A tryptophan on one of the target's helices anchors our site, with an isoleucine and several aspartates nearby and a strand alongside. The target is a type II toxin-antitoxin system HicB family antitoxin from Lactiplantibacillus.

Target sequence: MLVSYPALFYYDSSESVPFFITFPDFKNSSTQGKNVTDAMAMATDWLGINGADYLENGHMIPAPSALAVISLKQNNPYPNDLHYDSEQSFKSMVLVDLEAYLNGKTKVQKKLSQFRSR

Our starting minibinder, 68 residues long: MVKLEDFEVGEIYSMLFNPKYVPEKIKALQTAEGMKAVLEKYPELKEILRRAAEIYPEEYGEILKELE

Folding the sequences together gives this model.
């Protein structure tokens, strides 16, 4: 099952891991990434783990928002604490195959492939 | 006493990368006892905890050592 959700990629070069990623359709949602490629991979993994858990428990997953209705400024979950470089921050749809995250064997394989070993 | 059914797995995941702001209802999971319960239900989060402990060793370093 392929789904896509918007994510906000907040960049702050003063942080040891500069991308902080949030998912406006989900409460208390975040992950981090070292660079754009790592951030996209981490975002896919977060959505896959959480989205598959919705399906496995028989819960309705939230409908994805359109990119056009979200923004880094308006959807900043910590506007007093989350600082970002608007030139290096971005929003994007993130595609994920929720089936790849179902069943423990598939989740373990996908999780390991999405994270740097070590 | 930690009640994992009160949280989405994604909220638990997100807590690991946002230690500066952790909602009061989820703070009990920021302990070795809480994370042990998490990893029994969600073993896929162990690698996530390892990554979090690299970034936030003060918050998760000792917790990870206890769960080795």
């Amino acid at each position: 099952m392929l789904v896509s959700y918007p994510a906000l990629f907040y960049y702050d070069s003063s942080e040891s891991v500069p991308f902080f990623i949030t998912f406006p359709d989900f409460k208390n949602s975040s992950t981090q990434g070292k660079n754009v490629t790592d951030a996209m991979a981490m975002a896919t993994d977060w959505l896959g783990i959480n989205g598959a858990d919705y399906l496995e428990n028989g819960h309705m997953i939230p409908a994805p928002s359109a990119l056009a209705v979200i923004s880094l400024k308006q959807n900043n979950p910590y506007p007093n604490d989350l600082h970002y470089d608007s030139e290096q921050s971005f929003k994007s749809m993130v595609l994920v195959d929720l089936e790849a995250y179902l069943n423990g064997k598939t989740k373990v394989q996908k999780k390991l492939s999405q994270f740097r070993s070590r | 006493m930690v009640k994992l059914e009160d949280f989405e797995v994604g909220e638990i995941y997100s807590m690991l990368f946002n230690p500066k702001y952790v909602p009061e209802k989820i703070k009990a999971l920021q302990t070795a006892e809480g994370m042990k319960a998490v990893l029994e239900k969600y073993p896929e989060l162990k690698e996530i905890l390892r990554r979090a402990a690299e970034i936030y060793p003060e918050e998760y370093g000792e917790i990870l050592k206890e769960l080795e």

Every structure and every effect on binding here is computed, not measured.

At the outset, the binder's first helix lies against target Trp46, Ile49 and Asn50 and the stretch from Asn28 to Gln32. The following loop reaches target Phe20 and Tyr78, and the fourth helix meets target Asp38 and Met42. Mutations always refer to the binder.

We begin with p.Phe17Met and p.Asn18Gln. Phe17, in the first helix, rests against target Thr31, Gln32 and Met42, while Asn18, in the loop, touches target Phe20 and hydrogen-bonds to Tyr78. When both are applied, binding is predicted to strengthen. Met17 adds a backbone hydrogen bond to target Gln32, Gln18 keeps Phe20, and binder Tyr13 gains a bond to target Asp45. Perhaps the flexible pair lets the helix settle. This becomes the working design.

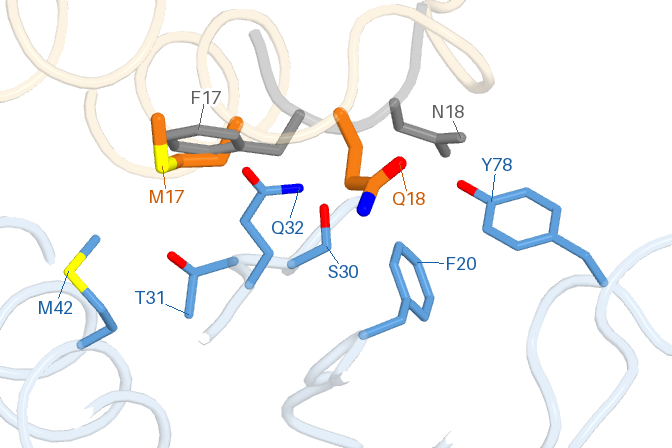
Mutations p.Phe17Met and p.Asn18Gln, with old side chains gray, new ones orange, and target residues including Phe20, Thr31 and Gln32 blue. These views use one predicted model apiece and draw its polar contacts as dashes; the text follows the consensus of the predictions, so the two can differ.

Next come p.Glu8Thr and p.Val9Ile. Glu8 hydrogen-bonds to target Asn50 and Tyr54, and Val9 nestles against target Ile49, Asn50 and Asp53. Predicted affinity after the pair is reduced. Thr8 only grazes Asn50, probably too short for those bonds, though the bulkier Ile9 may contribute.

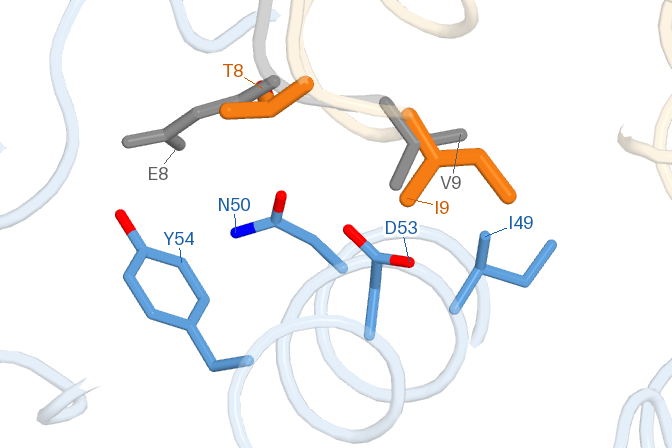
Mutations p.Glu8Thr and p.Val9Ile beside target Ile49, Asn50, Asp53 and Tyr54.

Both residues replaced in p.Val9Met with p.Leu45Tyr touch target Ile49. Consider this mutant, which tends to worsen modelled binding. The binder shifts, Tyr45 hardly reaches Ile49, and hydrogen bonds to target Asn50 and Asp45 disappear. The larger side chains may fit poorly here.

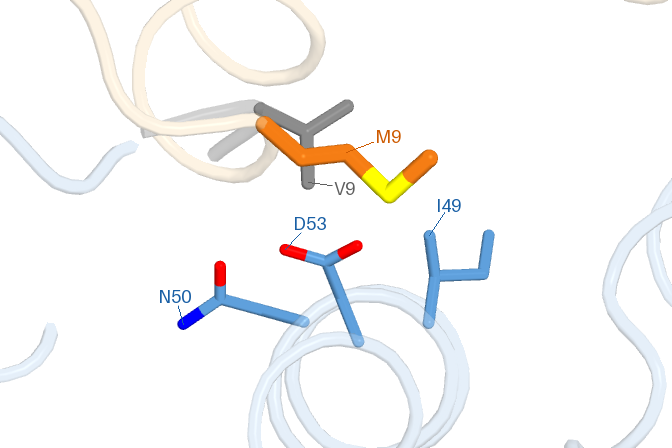
Mutation p.Val9Met beside target Ile49, Asn50 and Asp53.

Now p.Val9Thr, alone, swaps a methyl for a hydroxyl where valine meets target Ile49, Asn50 and Asp53. The computed result is much weaker binding. No reliable pose emerges, so contacts cannot explain it, but the similar shapes suggest that polarity is the problem.

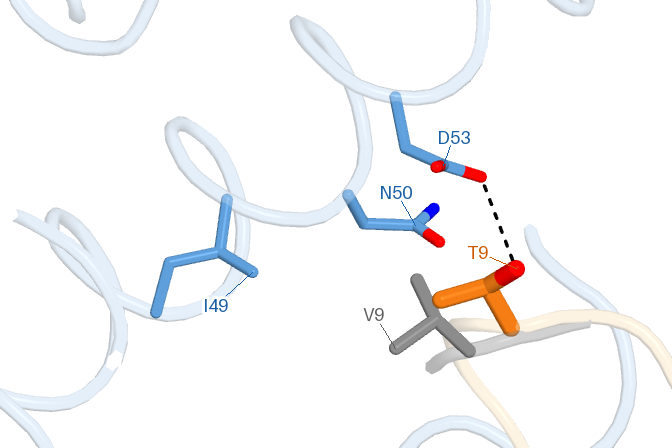
Mutation p.Val9Thr with target Ile49, Asn50 and Asp53.

We turn to p.Met17Glu and p.Arg51His. Met17 lies on target Thr31 and Gln32, and Arg51 forms a salt bridge with target Asp38 while touching Met42. The predicted outcome is a loss of binding. The binder moves, Glu17 pairing with target Lys111 and His51 meeting target Leu112 and Phe115. These new partners apparently cannot replace the old ones.

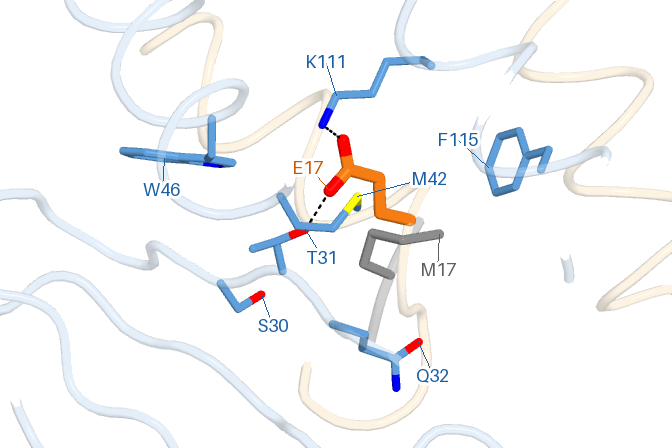
Mutation p.Met17Glu with target Thr31, Gln32 and Lys111.

Take p.Gln18Ile with p.Ile48Arg. Gln18 touches target Phe20, and Ile48, in the fourth helix, just brushes target Asp45. When both are applied, modelled binding strengthens greatly. Arg48 forms a salt bridge with Asp45, and Ile18 spreads across target Phe20, Ser30 and Thr31. Giving the aspartate an opposite charge is a plausible cause, though this pair cannot establish it. We carry both forward.

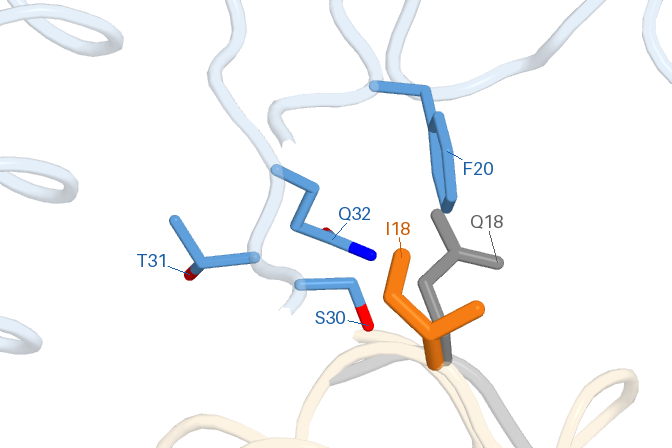
Mutation p.Gln18Ile beside target Phe20, Ser30 and Thr31.

With p.Val9Ser, we replace the valine that sits against target Ile49 and Asp53. Predicted affinity afterwards is sharply reduced. Ser9 hydrogen-bonds to target Asn50 and Asp53, but leaves Ile49, and the binder shifts. As with threonine, a hydroxyl seems a poor substitute for nonpolar contact.

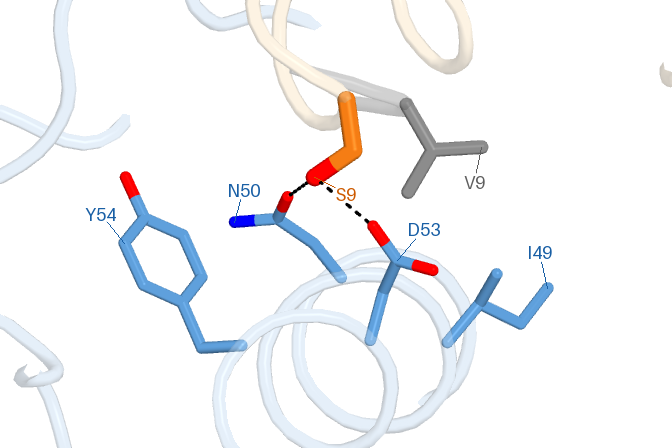
Mutation p.Val9Ser beside target Ile49, Asn50 and Asp53.

The mutation p.Ile18Gln restores glutamine where isoleucine covers target Phe20, Ser30 and Thr31. Consider this reversal, which is expected to improve binding. Gln18 keeps those contacts and adds a hydrogen bond to the backbone of Thr31, probably its advantage. We adopt it. The working design now differs from our first mutant only by p.Ile48Arg, so the arginine earns the credit for the gain between them.

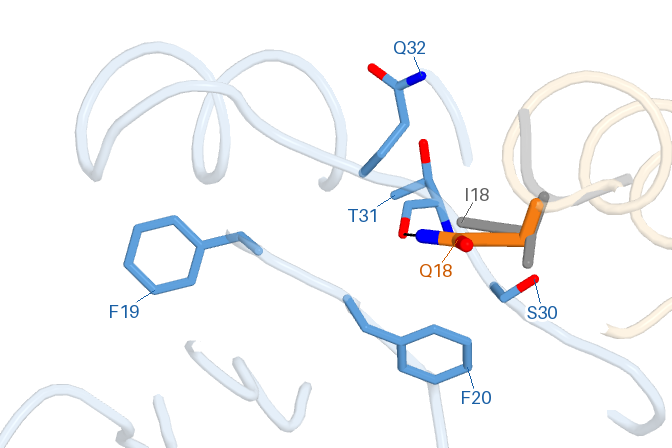
Mutation p.Ile18Gln beside target Phe20, Ser30 and Thr31.

Further along the loop, p.Tyr21Phe removes the hydroxyl from a ring touching target Phe20 and Tyr78. Computed binding is essentially unaltered. Phe21 retains both contacts and the backbone bond to Tyr78, so the hydroxyl looks dispensable. The working design keeps tyrosine.

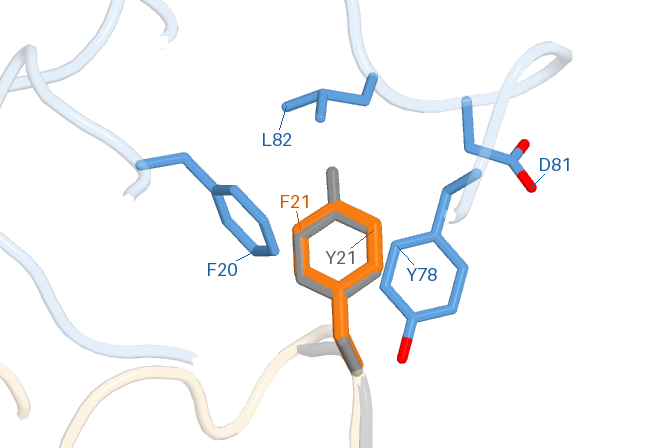
Mutation p.Tyr21Phe beside target Phe20 and Tyr78.

Now p.Arg48Ala and p.Arg51Lys replace the arginines paired with target Asp45 and Asp38, respectively. The predicted outcome is a large loss of binding. Ala48 makes no lasting contact, and Lys51 keeps only target Met42. Losing both salt bridges probably explains it. Notice that lysine preserves the charge without preserving the bridge.

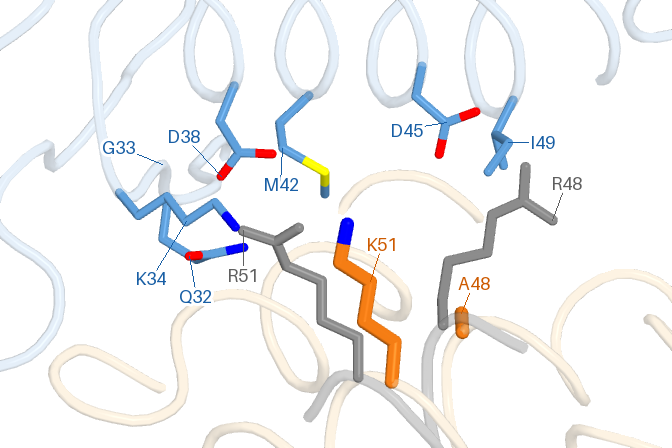
Mutations p.Arg48Ala and p.Arg51Lys with target Asp38, Met42 and Asp45.

The mutant p.Gln18Ala shortens the side chain lying across target Phe20, Ser30 and Thr31. When it is applied, binding is expected to weaken greatly. Ala18 touches only Phe20, which suggests that reaching Ser30 and the strand matters considerably.

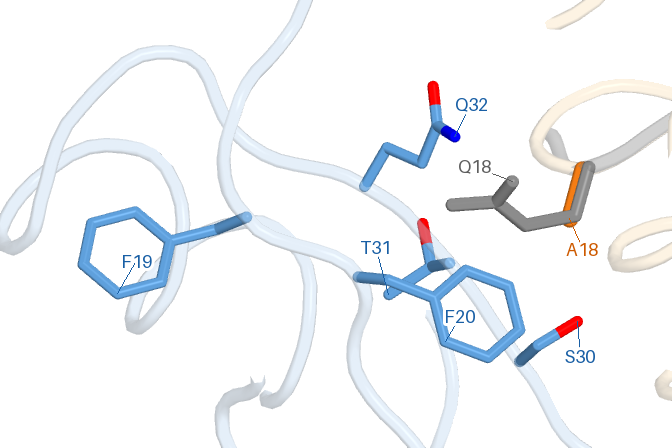
Mutation p.Gln18Ala with target Phe20, Ser30 and Thr31.

Next are p.Glu8Met and p.Ser14Thr. Glu8 bonds to target Asn50 and Tyr54, and Ser14 to target Trp46 and the backbone of Asn28 and Ser30. Modelled affinity after these mutations is greatly reduced. Met8 still touches Tyr54 but loses both hydrogen bonds, while Thr14 keeps its bonds and loses contact with target Ser29. The missing carboxylate, the added methyl or both could be responsible.

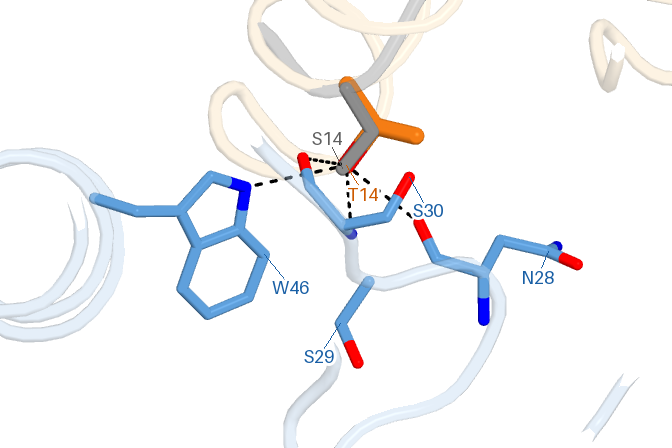
Mutation p.Ser14Thr beside target Asn28, Ser29, Ser30 and Trp46.

In p.Glu8Thr with p.Gln18Asn, we change that same glutamate and the glutamine bonded to target Thr31. Consider this pair, which tends to worsen predicted binding. Thr8 again loses the bonds to target Asn50 and Tyr54. Asn18 bonds to target Ser30 and Thr31 but lies less snugly against them. Shorter reach may cost something at either position.

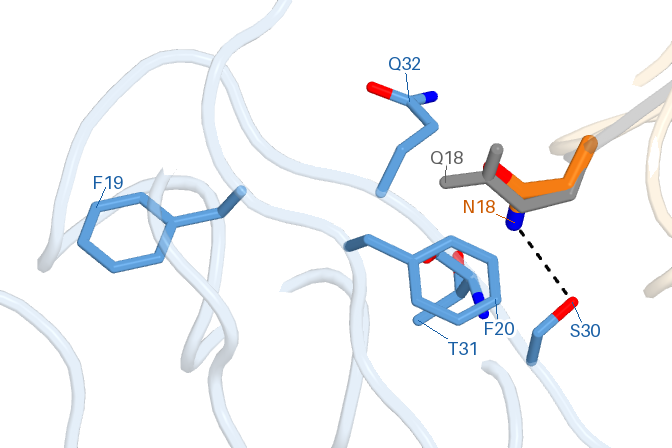
Mutation p.Gln18Asn beside target Phe20, Ser30 and Thr31.

Then p.Gln18Leu and p.Glu44Ile replace that glutamine and a glutamate touching target Ile49. Computed for this mutant is weaker binding. Ile44 keeps Ile49 and adds target Gly104. Leu18 covers the same residues as glutamine but cannot bond to the target's Thr31 backbone, a likely drawback shared with isoleucine there.

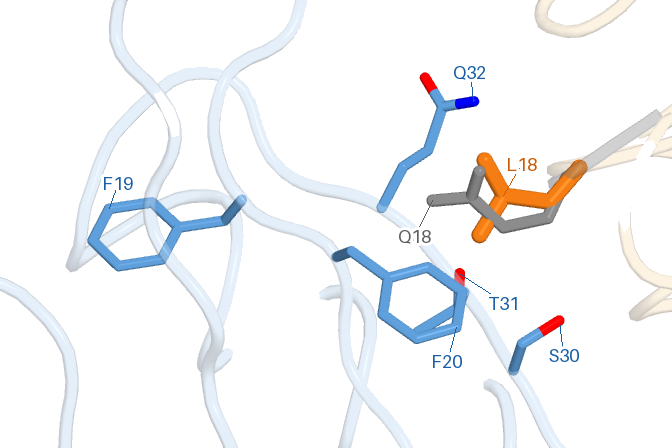
Mutation p.Gln18Leu beside target Phe20, Ser30 and Thr31.

Take p.Tyr21Met and p.Arg51Asn. Tyr21 meets target Phe20 and Tyr78, and Arg51 engages target Gln32, Asp38 and Met42. The expected outcome is a large loss of binding. Met21 lets go of Phe20, and Asn51 finds no stable partner. Both the ring and the long, charged side chain may be missed.

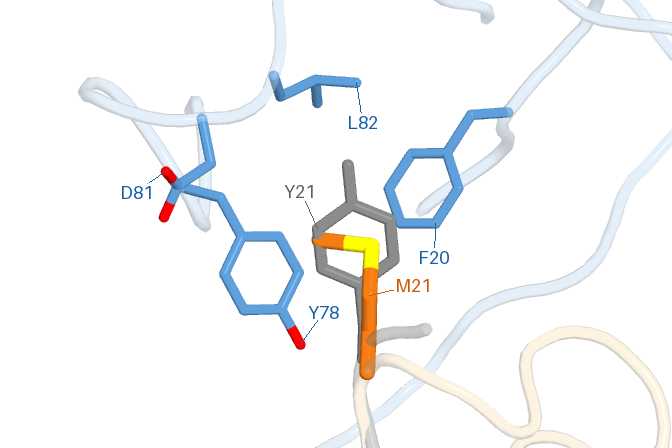
Mutation p.Tyr21Met with target Phe20 and Tyr78.

With p.Glu8Phe and p.Glu54Gly, we change the partner of target Asn50 and Tyr54, plus a fourth-helix residue without persistent target contact. When both are applied, predicted binding weakens sharply. The binder repositions, placing Phe8 against target Phe20, Tyr78 and Asp81. The ring may prefer that aromatic patch, and glycine may loosen the helix.

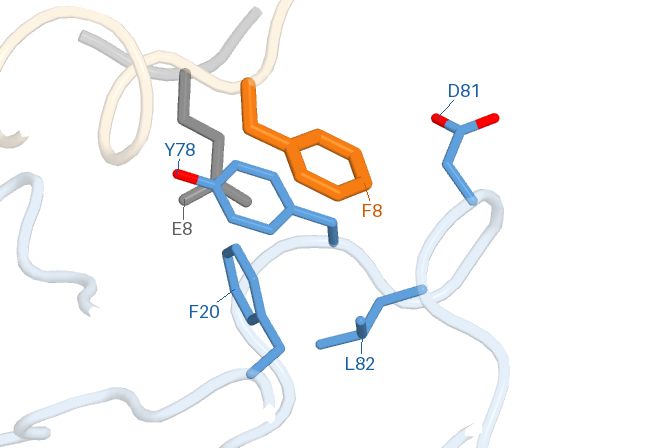
Mutation p.Glu8Phe with target Phe20, Tyr78 and Asp81, the old binder laid onto the new pose.

Now p.Gln18Asn joins p.Arg48Ala, replacing the partners of target Thr31 and Asp45. Predicted affinity afterwards is much reduced. Asn18 again bonds to target Ser30 and Thr31, but Ala48 leaves Asp45 behind. The lost salt bridge is the likelier cause, though asparagine may add to it.

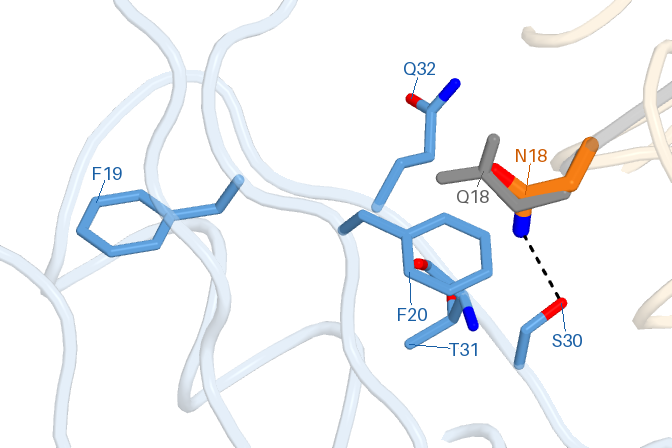
Mutation p.Gln18Asn with target Phe20, Ser30, Thr31 and Gln32.

Our best design overall therefore carries p.Phe17Met, p.Asn18Gln and p.Ile48Arg, and is predicted to bind far better than the start.

Its sequence: MVKLEDFEVGEIYSMLMQPKYVPEKIKALQTAEGMKAVLEKYPELKERLRRAAEIYPEEYGEILKELE

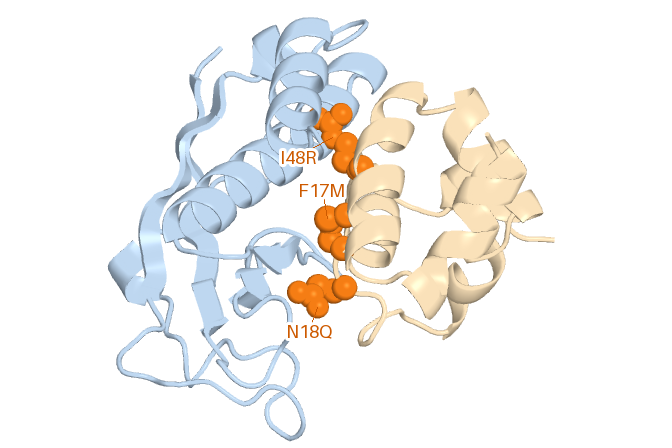
The final complex, target pale blue and binder pale orange, with the side chains from p.Phe17Met, p.Asn18Gln and p.Ile48Arg as orange spheres.

So what does this target want? The predictions favor arginines at binder positions 48 and 51, facing target Asp45 and Asp38, with the cleaner evidence at 48. They favor glutamine at 18, which both covers target Phe20 and bonds to the Thr31 backbone, and a compact, nonpolar valine at 9 against target Ile49.

Binder Gly10, Tyr13 and Ser14 surround target Trp46, Met17 lies along the strand, and either tyrosine or phenylalanine serves at 21. Glutamate looks preferable at 8, though it changes only alongside other mutations. The predictions argue against a hydroxyl at 9, a tiny or purely nonpolar side chain at 18, and shortening the arginines that reach the target's aspartates.